Mutations in a nanobody against the C repressor

The starting design is a nanobody that sets all three of its CDR loops against a mostly helical patch of the C repressor. All structures and binding outcomes here are computed, not measured.

Target: MLTTRCAPDTSLRFMSDGVTSIHKGRQPKRPHYVREWAEQRGMRAVDLAIELDVDKSVVSRWFSGSTPSEESQAKLAAFFGCEPESLFRHPDDDWLAKFFKDRERDEVERIKSTLETAFPRKAVGQTGS

Starting nanobody: QVQLVESGGGLVQPGGSLRLSCAASGITISNSIMGWYRQAPGKQRELVARSYSPDTTDYADSVKGRFTISRDNDKSTVYLQMNSLKPEDTAVYYCNIKYYDGILGKHSESWGQGTQVTVSS

The predicted pose of the binder on its target:
């Protein structure tokens, strides 16, 4: 099933705090996550340069914070299997947003229940009973 | 399983036109790289045209201005319109798709079986 891509709304911007993100640690200081997308795909800068037929120096500049052109964004998105706007979210956050997009409320609740059952958080001291 | 089915090849006179089609099944092509490659006898397979999106494409220098790649994401089909054909365009033309397979966790590539284009008087 293909999910419809759309830009995050204002409420998703408030999700950028650490409470709603599933990824730990790395928060890039640049305006995009091309390095993180490449890393998730197991691609070094040289590998990505070869796959997109671009100079390695161009990829290195992206990894250092340079924003890819619109043409480059389209090429990156097609290679990573995502939309151009996805490059500006961490891949884990993008996956999560897409996974829940357009689902009905009851399905979302079933998914949440399934995950909580399969991956319970460890209790911090139970009291009583 | 991704499968590519090519059509539209044939014999044409110099200056003529052909339109190649490649229908993909088992995948939605909107988030993939689709392209056309060609191989003449005794030569290496070479890129002809590549489509990243409806609006973003690459062309080999030898075909710029004469060939146009396009895609119809709703029909999972990529096209190659070949105009002003020359004898040096004679080759087997192959459709290609590169995509990220989220189930396997890796990039995958598939090729069509090829369609012959012959430009001769």
């Amino acid at each position: 099933m293909l999910t419809t891509r759309c830009a995050p709304d204002t409420s998703l911007r408030f999700m950028s705090d650490g409470v709603t993100s599933i990824h730990k640690g790395r928060q890039p200081k640049r305006p995009h996550y091309v390095r993180e997308w490449a890393e998730q795909r197991g691609m070094r800068a040289v590998d990505l340069a070869i796959e997109l037929d671009v100079d390695k120096s161009v990829v290195s500049r992206w990894f250092s914070g340079s924003t890819p052109s619109e043409e480059s964004q389209a090429k990156l998105a097609a290679f990573f299997g995502c939309e151009p706007e996805s490059l500006f979210r961490h891949p884990d956050d993008d996956w999560l947003a897409k996974f829940f997009k357009d689902r009905e409320r009851d399905e979302v609740e079933r998914i949440k229940s399934t995950l909580e059952t399969a991956f319970p958080r460890k209790a911090v001291g139970q009291t009583g009973s | 399983q991704v499968q590519l089915v090519e059509s539209g090849g044939g014999l044409v006179q110099p200056g003529g036109s052909l339109r190649l089609s490649c229908a993909a099944s088992g995948i939605t092509i909107s988030n993939s790289i689709m392209g056309w490659y060609r191989q003449a006898p005794g030569k290496q397979r070479e890129l002809v045209a590549r489509s990243y999106s409806p609006d973003t494409t690459d062309y080999a220098d030898s075909v710029k201005g004469r060939f146009t790649i396009s895609r119809d994401n709703d029909k999972s089909t990529v096209y190659l319109q070949m105009n002003s054909l020359k004898p040096e365009d004679t080759a087997v033309y192959y459709c290609n798709i590169k995509y990220y397979d989220g189930i396997l966790g890796k990039h995958s590539e598939s090729w069509g079986q090829g369609t012959q284009v012959t430009v001769s008087s």

Numbering is sequential along each chain, not by an antibody scheme. In CDR1, Asn31 lies against target Gly81 and Cys82, and Ile33 against Ala78 and Phe79. Tyr52, Thr56 and Asp58 of CDR2 gather around target Lys75, while Tyr100 and His107 of CDR3 meet target Arg41.

1. Y52R/Y100F replaces Tyr52, which rests on target Lys75 and Ala78, and Tyr100, which rests on Arg41. The predicted grip is greatly loosened. No reliable pose emerges, perhaps because arginine is repelled by Lys75, though the lost hydroxyl at 100 may also matter.

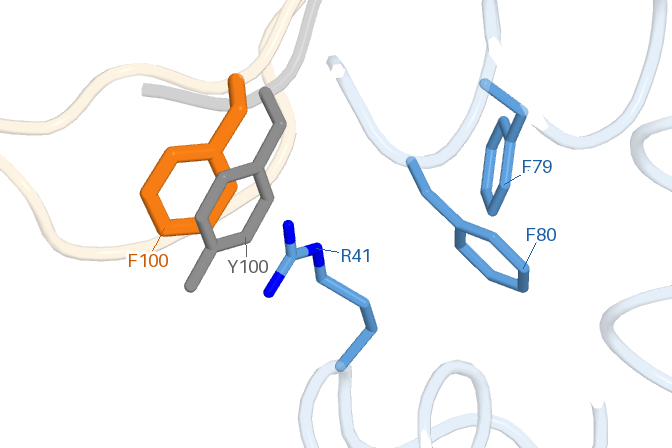
Y100F overlaid on the earlier pose, with the old side chain gray, the new one orange, and target Arg41, Phe79 and Phe80 blue. In every panel, a dashed line is a polar contact in that particular model; the text goes by what most predictions agree on, which may be fewer bonds.

2. S32Y/I33N/P54S changes Ser32, which grazes target Ala78, Ile33, which covers Ala78 and Phe79, and Pro54, which has no lasting contact. Set against the current lead, its modelled binding is far inferior. Placement becomes uncertain, and polar asparagine plausibly suits that hydrophobic patch poorly.

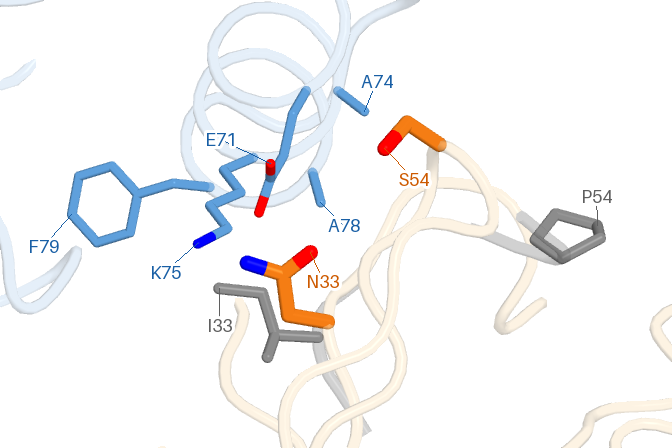
I33N/P54S overlaid on the earlier pose, near target Ala74, Ala78 and Phe79.

3. Y52K/D58Q/Y100D removes the tyrosines on target Lys75 and Arg41, along with Asp58, which forms a salt bridge with Lys75 near the like-charged Glu71. The target is expected to be bound far worse. No dependable pose remains, suggesting that charged side chains cannot replace the broad ring surfaces.

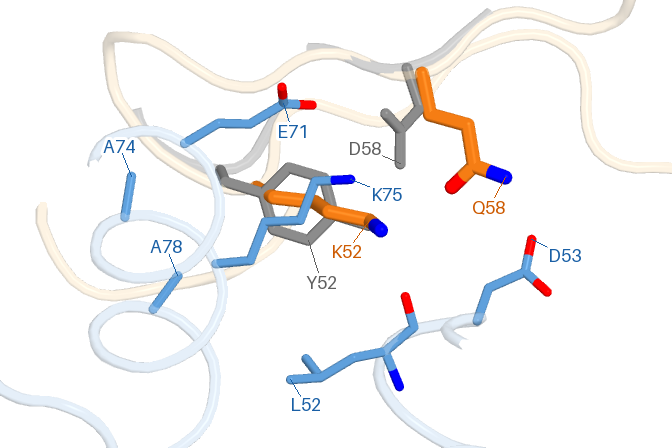
Y52K/D58Q overlaid on the earlier pose, near target Glu71, Lys75 and Ala78.

4. Y52S/T56Q/Y100D replaces the same tyrosines and Thr56, which touches target Ala74 and Lys75. The variant is a far worse predicted binder than the current lead. It finds no convincing position, and lost aromatic packing is again a likely cause.

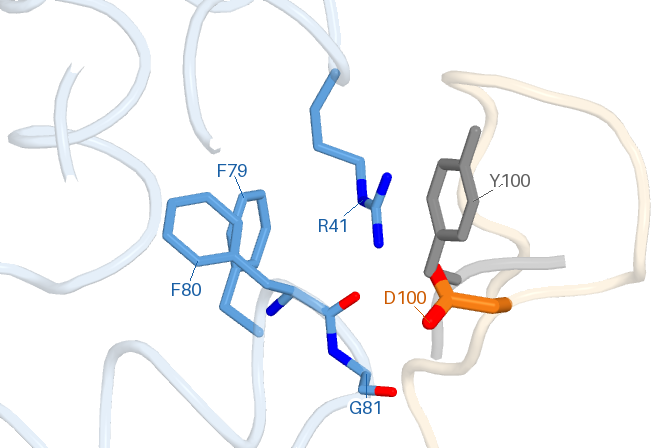
Y100D overlaid on the earlier pose, near target Arg41 and Phe79.

5. T56A/Y100W/H107R alters Thr56 on target Ala74 and Lys75, Tyr100 on Arg41, and His107 on Arg41 and Phe79. In the model, the binder is about as sticky as before, and the starting design stays. Ala56 only brushes the target, Trp100 keeps Arg41, and Arg107 trades Arg41 for Met43 while retaining the hydrogen bond to the Phe79 backbone. Preserving these main contacts may explain the tolerance.

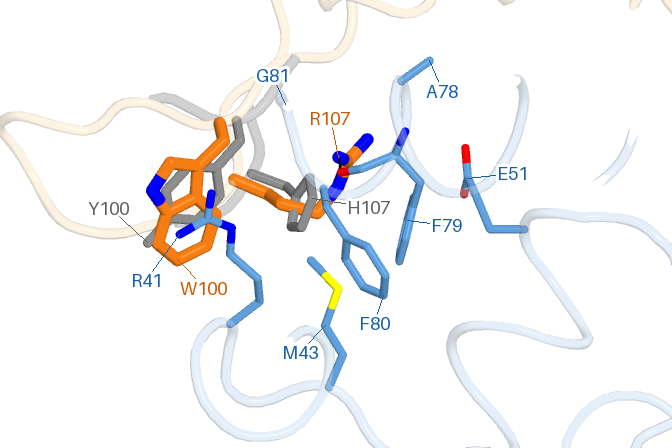
Y100W/H107R with target Arg41, Met43 and Phe79.

6. G102Y adds a side chain at a CDR3 position with no stable target contact. The predicted effect is stronger binding, and this variant becomes the current lead. The pose shifts, and Tyr102 hydrogen-bonds to target Arg41 and the Gly81 backbone. The gain could come from these bonds or from restraining a flexible glycine.

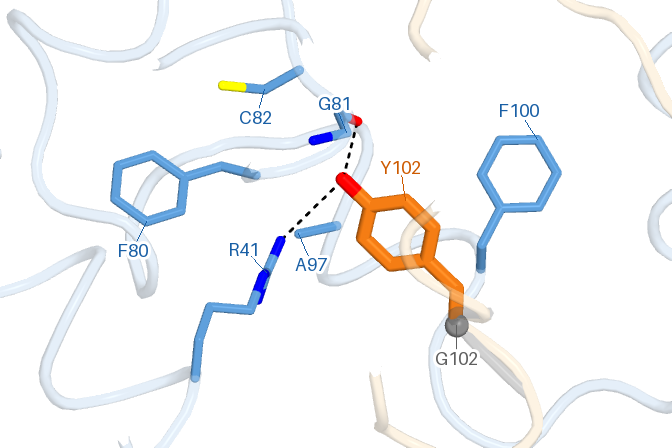
G102Y near target Arg41 and Gly81, with the old binder overlaid on the new pose.

7. G26Y/D58E/D101R changes Asp58, the partner of target Lys75, and two residues without regular contacts. The predicted grip is loosened. Glu58 keeps the salt bridge and neither Tyr26 nor Arg101 engages, but binder Tyr102 loses its bond to target Arg41, possibly because Arg101 disturbs the loop.

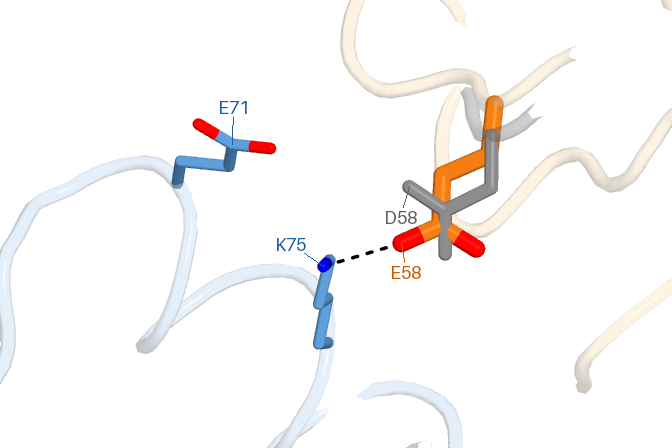
D58E with target Glu71 and Lys75.

8. N31H/D58N/H107Q replaces Asn31, now hydrogen-bonded to target Glu83 and the Cys82 backbone, Asp58 at Lys75, and His107 at Arg41 and Phe79. Computed binding is inferior to the current lead's. His31 keeps both bonds, but Asn58 loses the salt bridge and Gln107 holds only Phe79. Binder Thr56 also leaves Lys75 and Tyr102 loses its Arg41 bond, so several losses may add up.

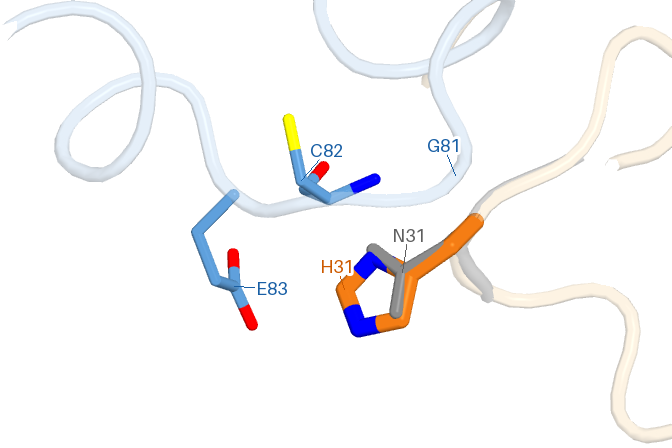
N31H with target Gly81, Cys82 and Glu83.

9. I27P/I33V/R50V changes the noncontacting Ile27, Ile33 on target Ala78 and Phe79, and Arg50, which skims Glu51 and Asp53. The target is expected to be bound much worse. No trustworthy pose results. A smaller hydrophobic contact, a lost positive charge or a proline-distorted CDR1 could each contribute.

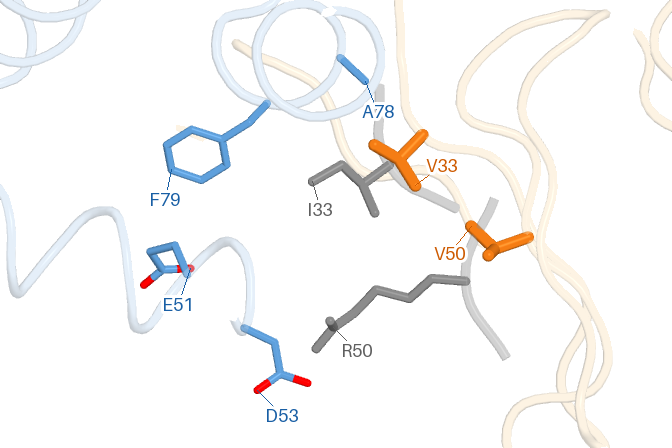
I33V/R50V with target Glu51, Asp53, Ala78 and Phe79.

10. G26T/Y100E alters Gly26, which has no steady partner, and Tyr100 on target Arg41. The variant is a far worse predicted binder. Its placement is unresolved, which suggests that Arg41 is better served by a ring to lie against than by an opposite charge, although Y100E is not tested alone.

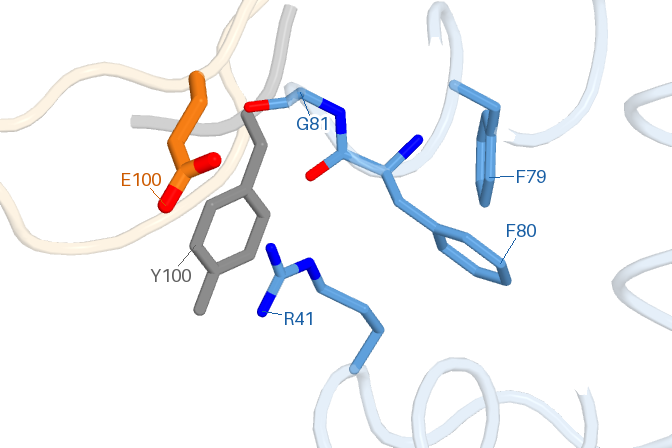
Y100E overlaid on the earlier pose, near target Arg41 and Phe79.

11. S30K/Y52W replaces Ser30, which lacks a lasting contact, and Tyr52 on target Lys75 and Ala78. The modelled binder is stickier and becomes the current lead. Lys30 forms a salt bridge with target Glu83, and Trp52 extends the packing to Leu52. Binder Arg50 now pairs with target Asp53, while Asp58 leaves both Lys75 and Glu71. The larger ring and the new charge pairs may both help.

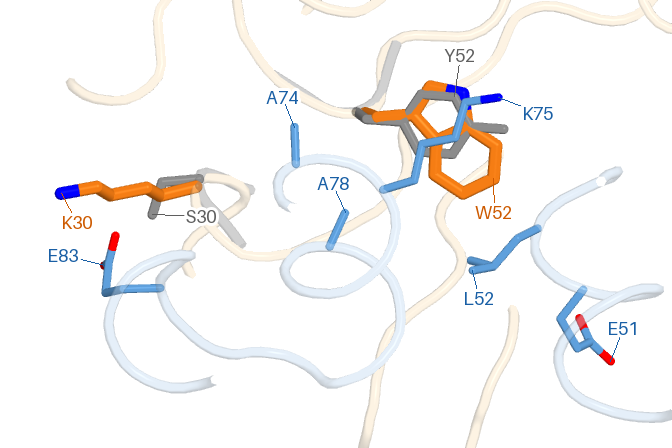
S30K/Y52W with target Leu52, Lys75, Ala78 and Glu83.

12. T56V/Y100W/S108V changes Thr56 on target Ala74 and Lys75, Tyr100 on Arg41, and the noncontacting Ser108. Binding is predicted to get stronger, and all three mutations are carried forward. Val56 also reaches target Glu71, Trp100 stays on Arg41, Val108 finds no partner, and binder Lys98 gains a salt bridge with target Glu51. Fuller nonpolar packing may contribute, but no single mutation can be credited.

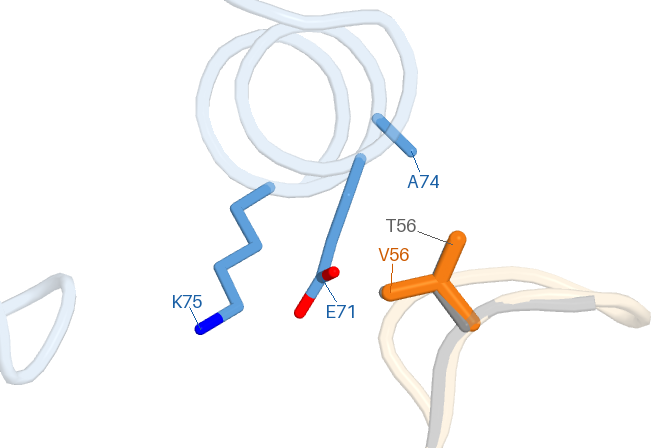
T56V with target Glu71, Ala74 and Lys75.

13. N31H alone replaces the asparagine bonded to target Cys82 and Glu83. The predicted grip stays about as it was, and the current lead is kept. His31 loses the Cys82 backbone bond but adds packing against Glu83, apparently an even trade.

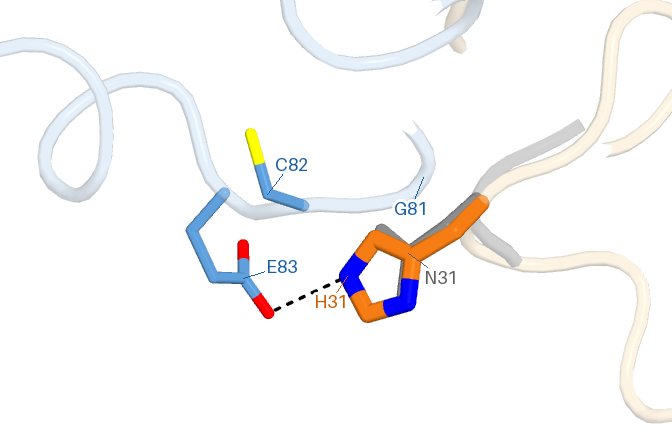
N31H beside target Gly81, Cys82 and Glu83.

14. S32G removes a side chain that grazes target Ala78. Modelled binding is nearly indistinguishable from that of the current lead, which stays. Gly32 has no stable contact, and binder Lys30, Asn31 and His107 lose touch with target Glu83, Gly81 and Arg41, respectively. The contacts do not explain why this costs so little.

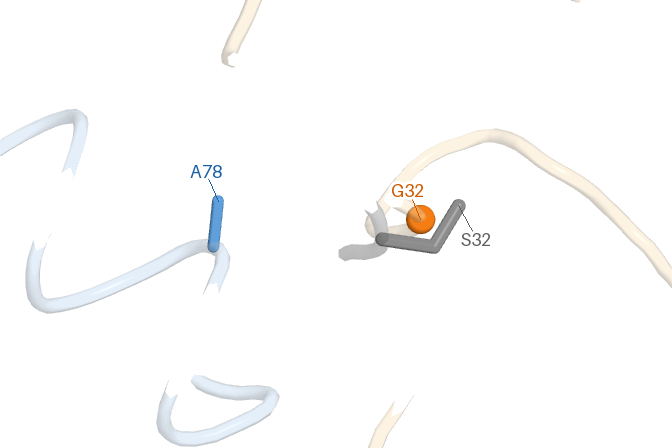
S32G with target Ala78.

15. W52Y/Y102G reverts Trp52, on target Leu52, Lys75 and Ala78, and Tyr102, bonded to Arg41 and Gly81. The target is expected to be bound worse. The Leu52 contact, the bonds from 102 and binder Arg50's salt bridge disappear, although Asp58 regains target Lys75. Either reversion could be responsible.

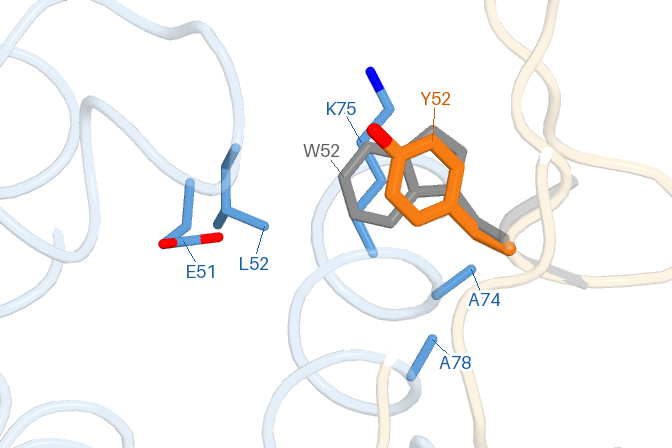
W52Y with target Leu52, Lys75 and Ala78.

16. Y102N replaces the tyrosine bonded to target Arg41 and Gly81. The variant is about as good a predicted binder as the current lead and is not adopted. Asn102 merely brushes Arg41, so the tyrosine's bonds seem dispensable here, and avoiding glycine may matter more.

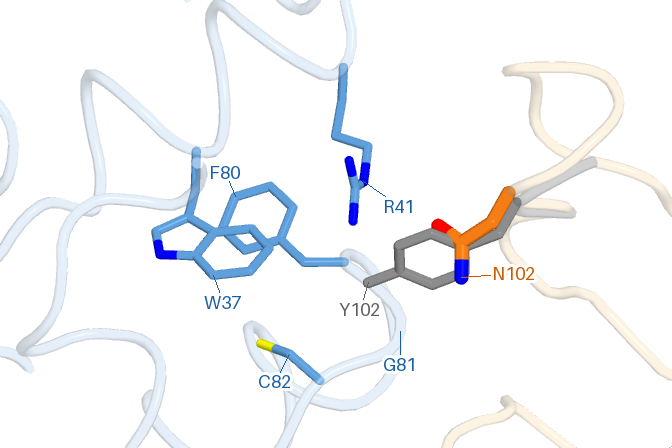
Y102N with target Arg41 and Gly81.

The best design comes from trial 12. It carries S30K/Y52W/T56V/Y100W/G102Y/S108V, has a confidently modelled interface and is predicted to bind far better than the start.

Final nanobody: QVQLVESGGGLVQPGGSLRLSCAASGITIKNSIMGWYRQAPGKQRELVARSWSPDVTDYADSVKGRFTISRDNDKSTVYLQMNSLKPEDTAVYYCNIKYWDYILGKHVESWGQGTQVTVSS

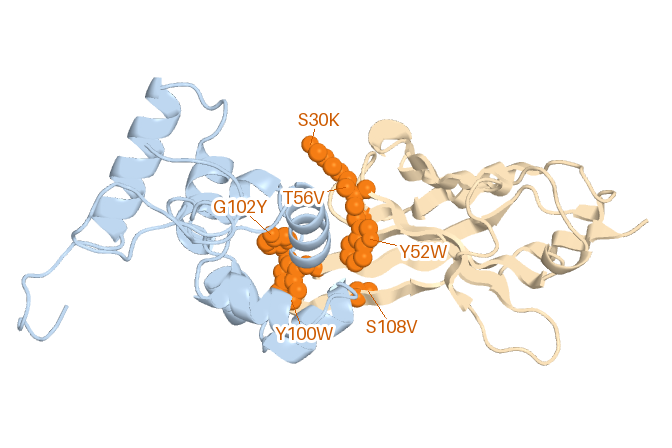
The final complex, with the target pale blue, the binder pale orange and the mutated side chains as orange spheres.

The predictions favor an interface built on aromatic and hydrophobic side chains: Trp52 against target Leu52, Lys75 and Ala78, Ile33 against Ala78 and Phe79, and tyrosine or tryptophan at 100 against Arg41. Around these they favor a compact residue such as valine at 56, and accept asparagine or histidine at 31, histidine or arginine at 107, and tyrosine or asparagine at 102. Positive residues at binder positions 30, 50 and 98 complement target Glu83, Asp53 and Glu51, although the first pairing appears expendable. Mostly on the evidence of combined mutations, the predictions disfavor small or positive residues at 52, acids at 100, a smaller or polar residue at 33, and glycine at 102.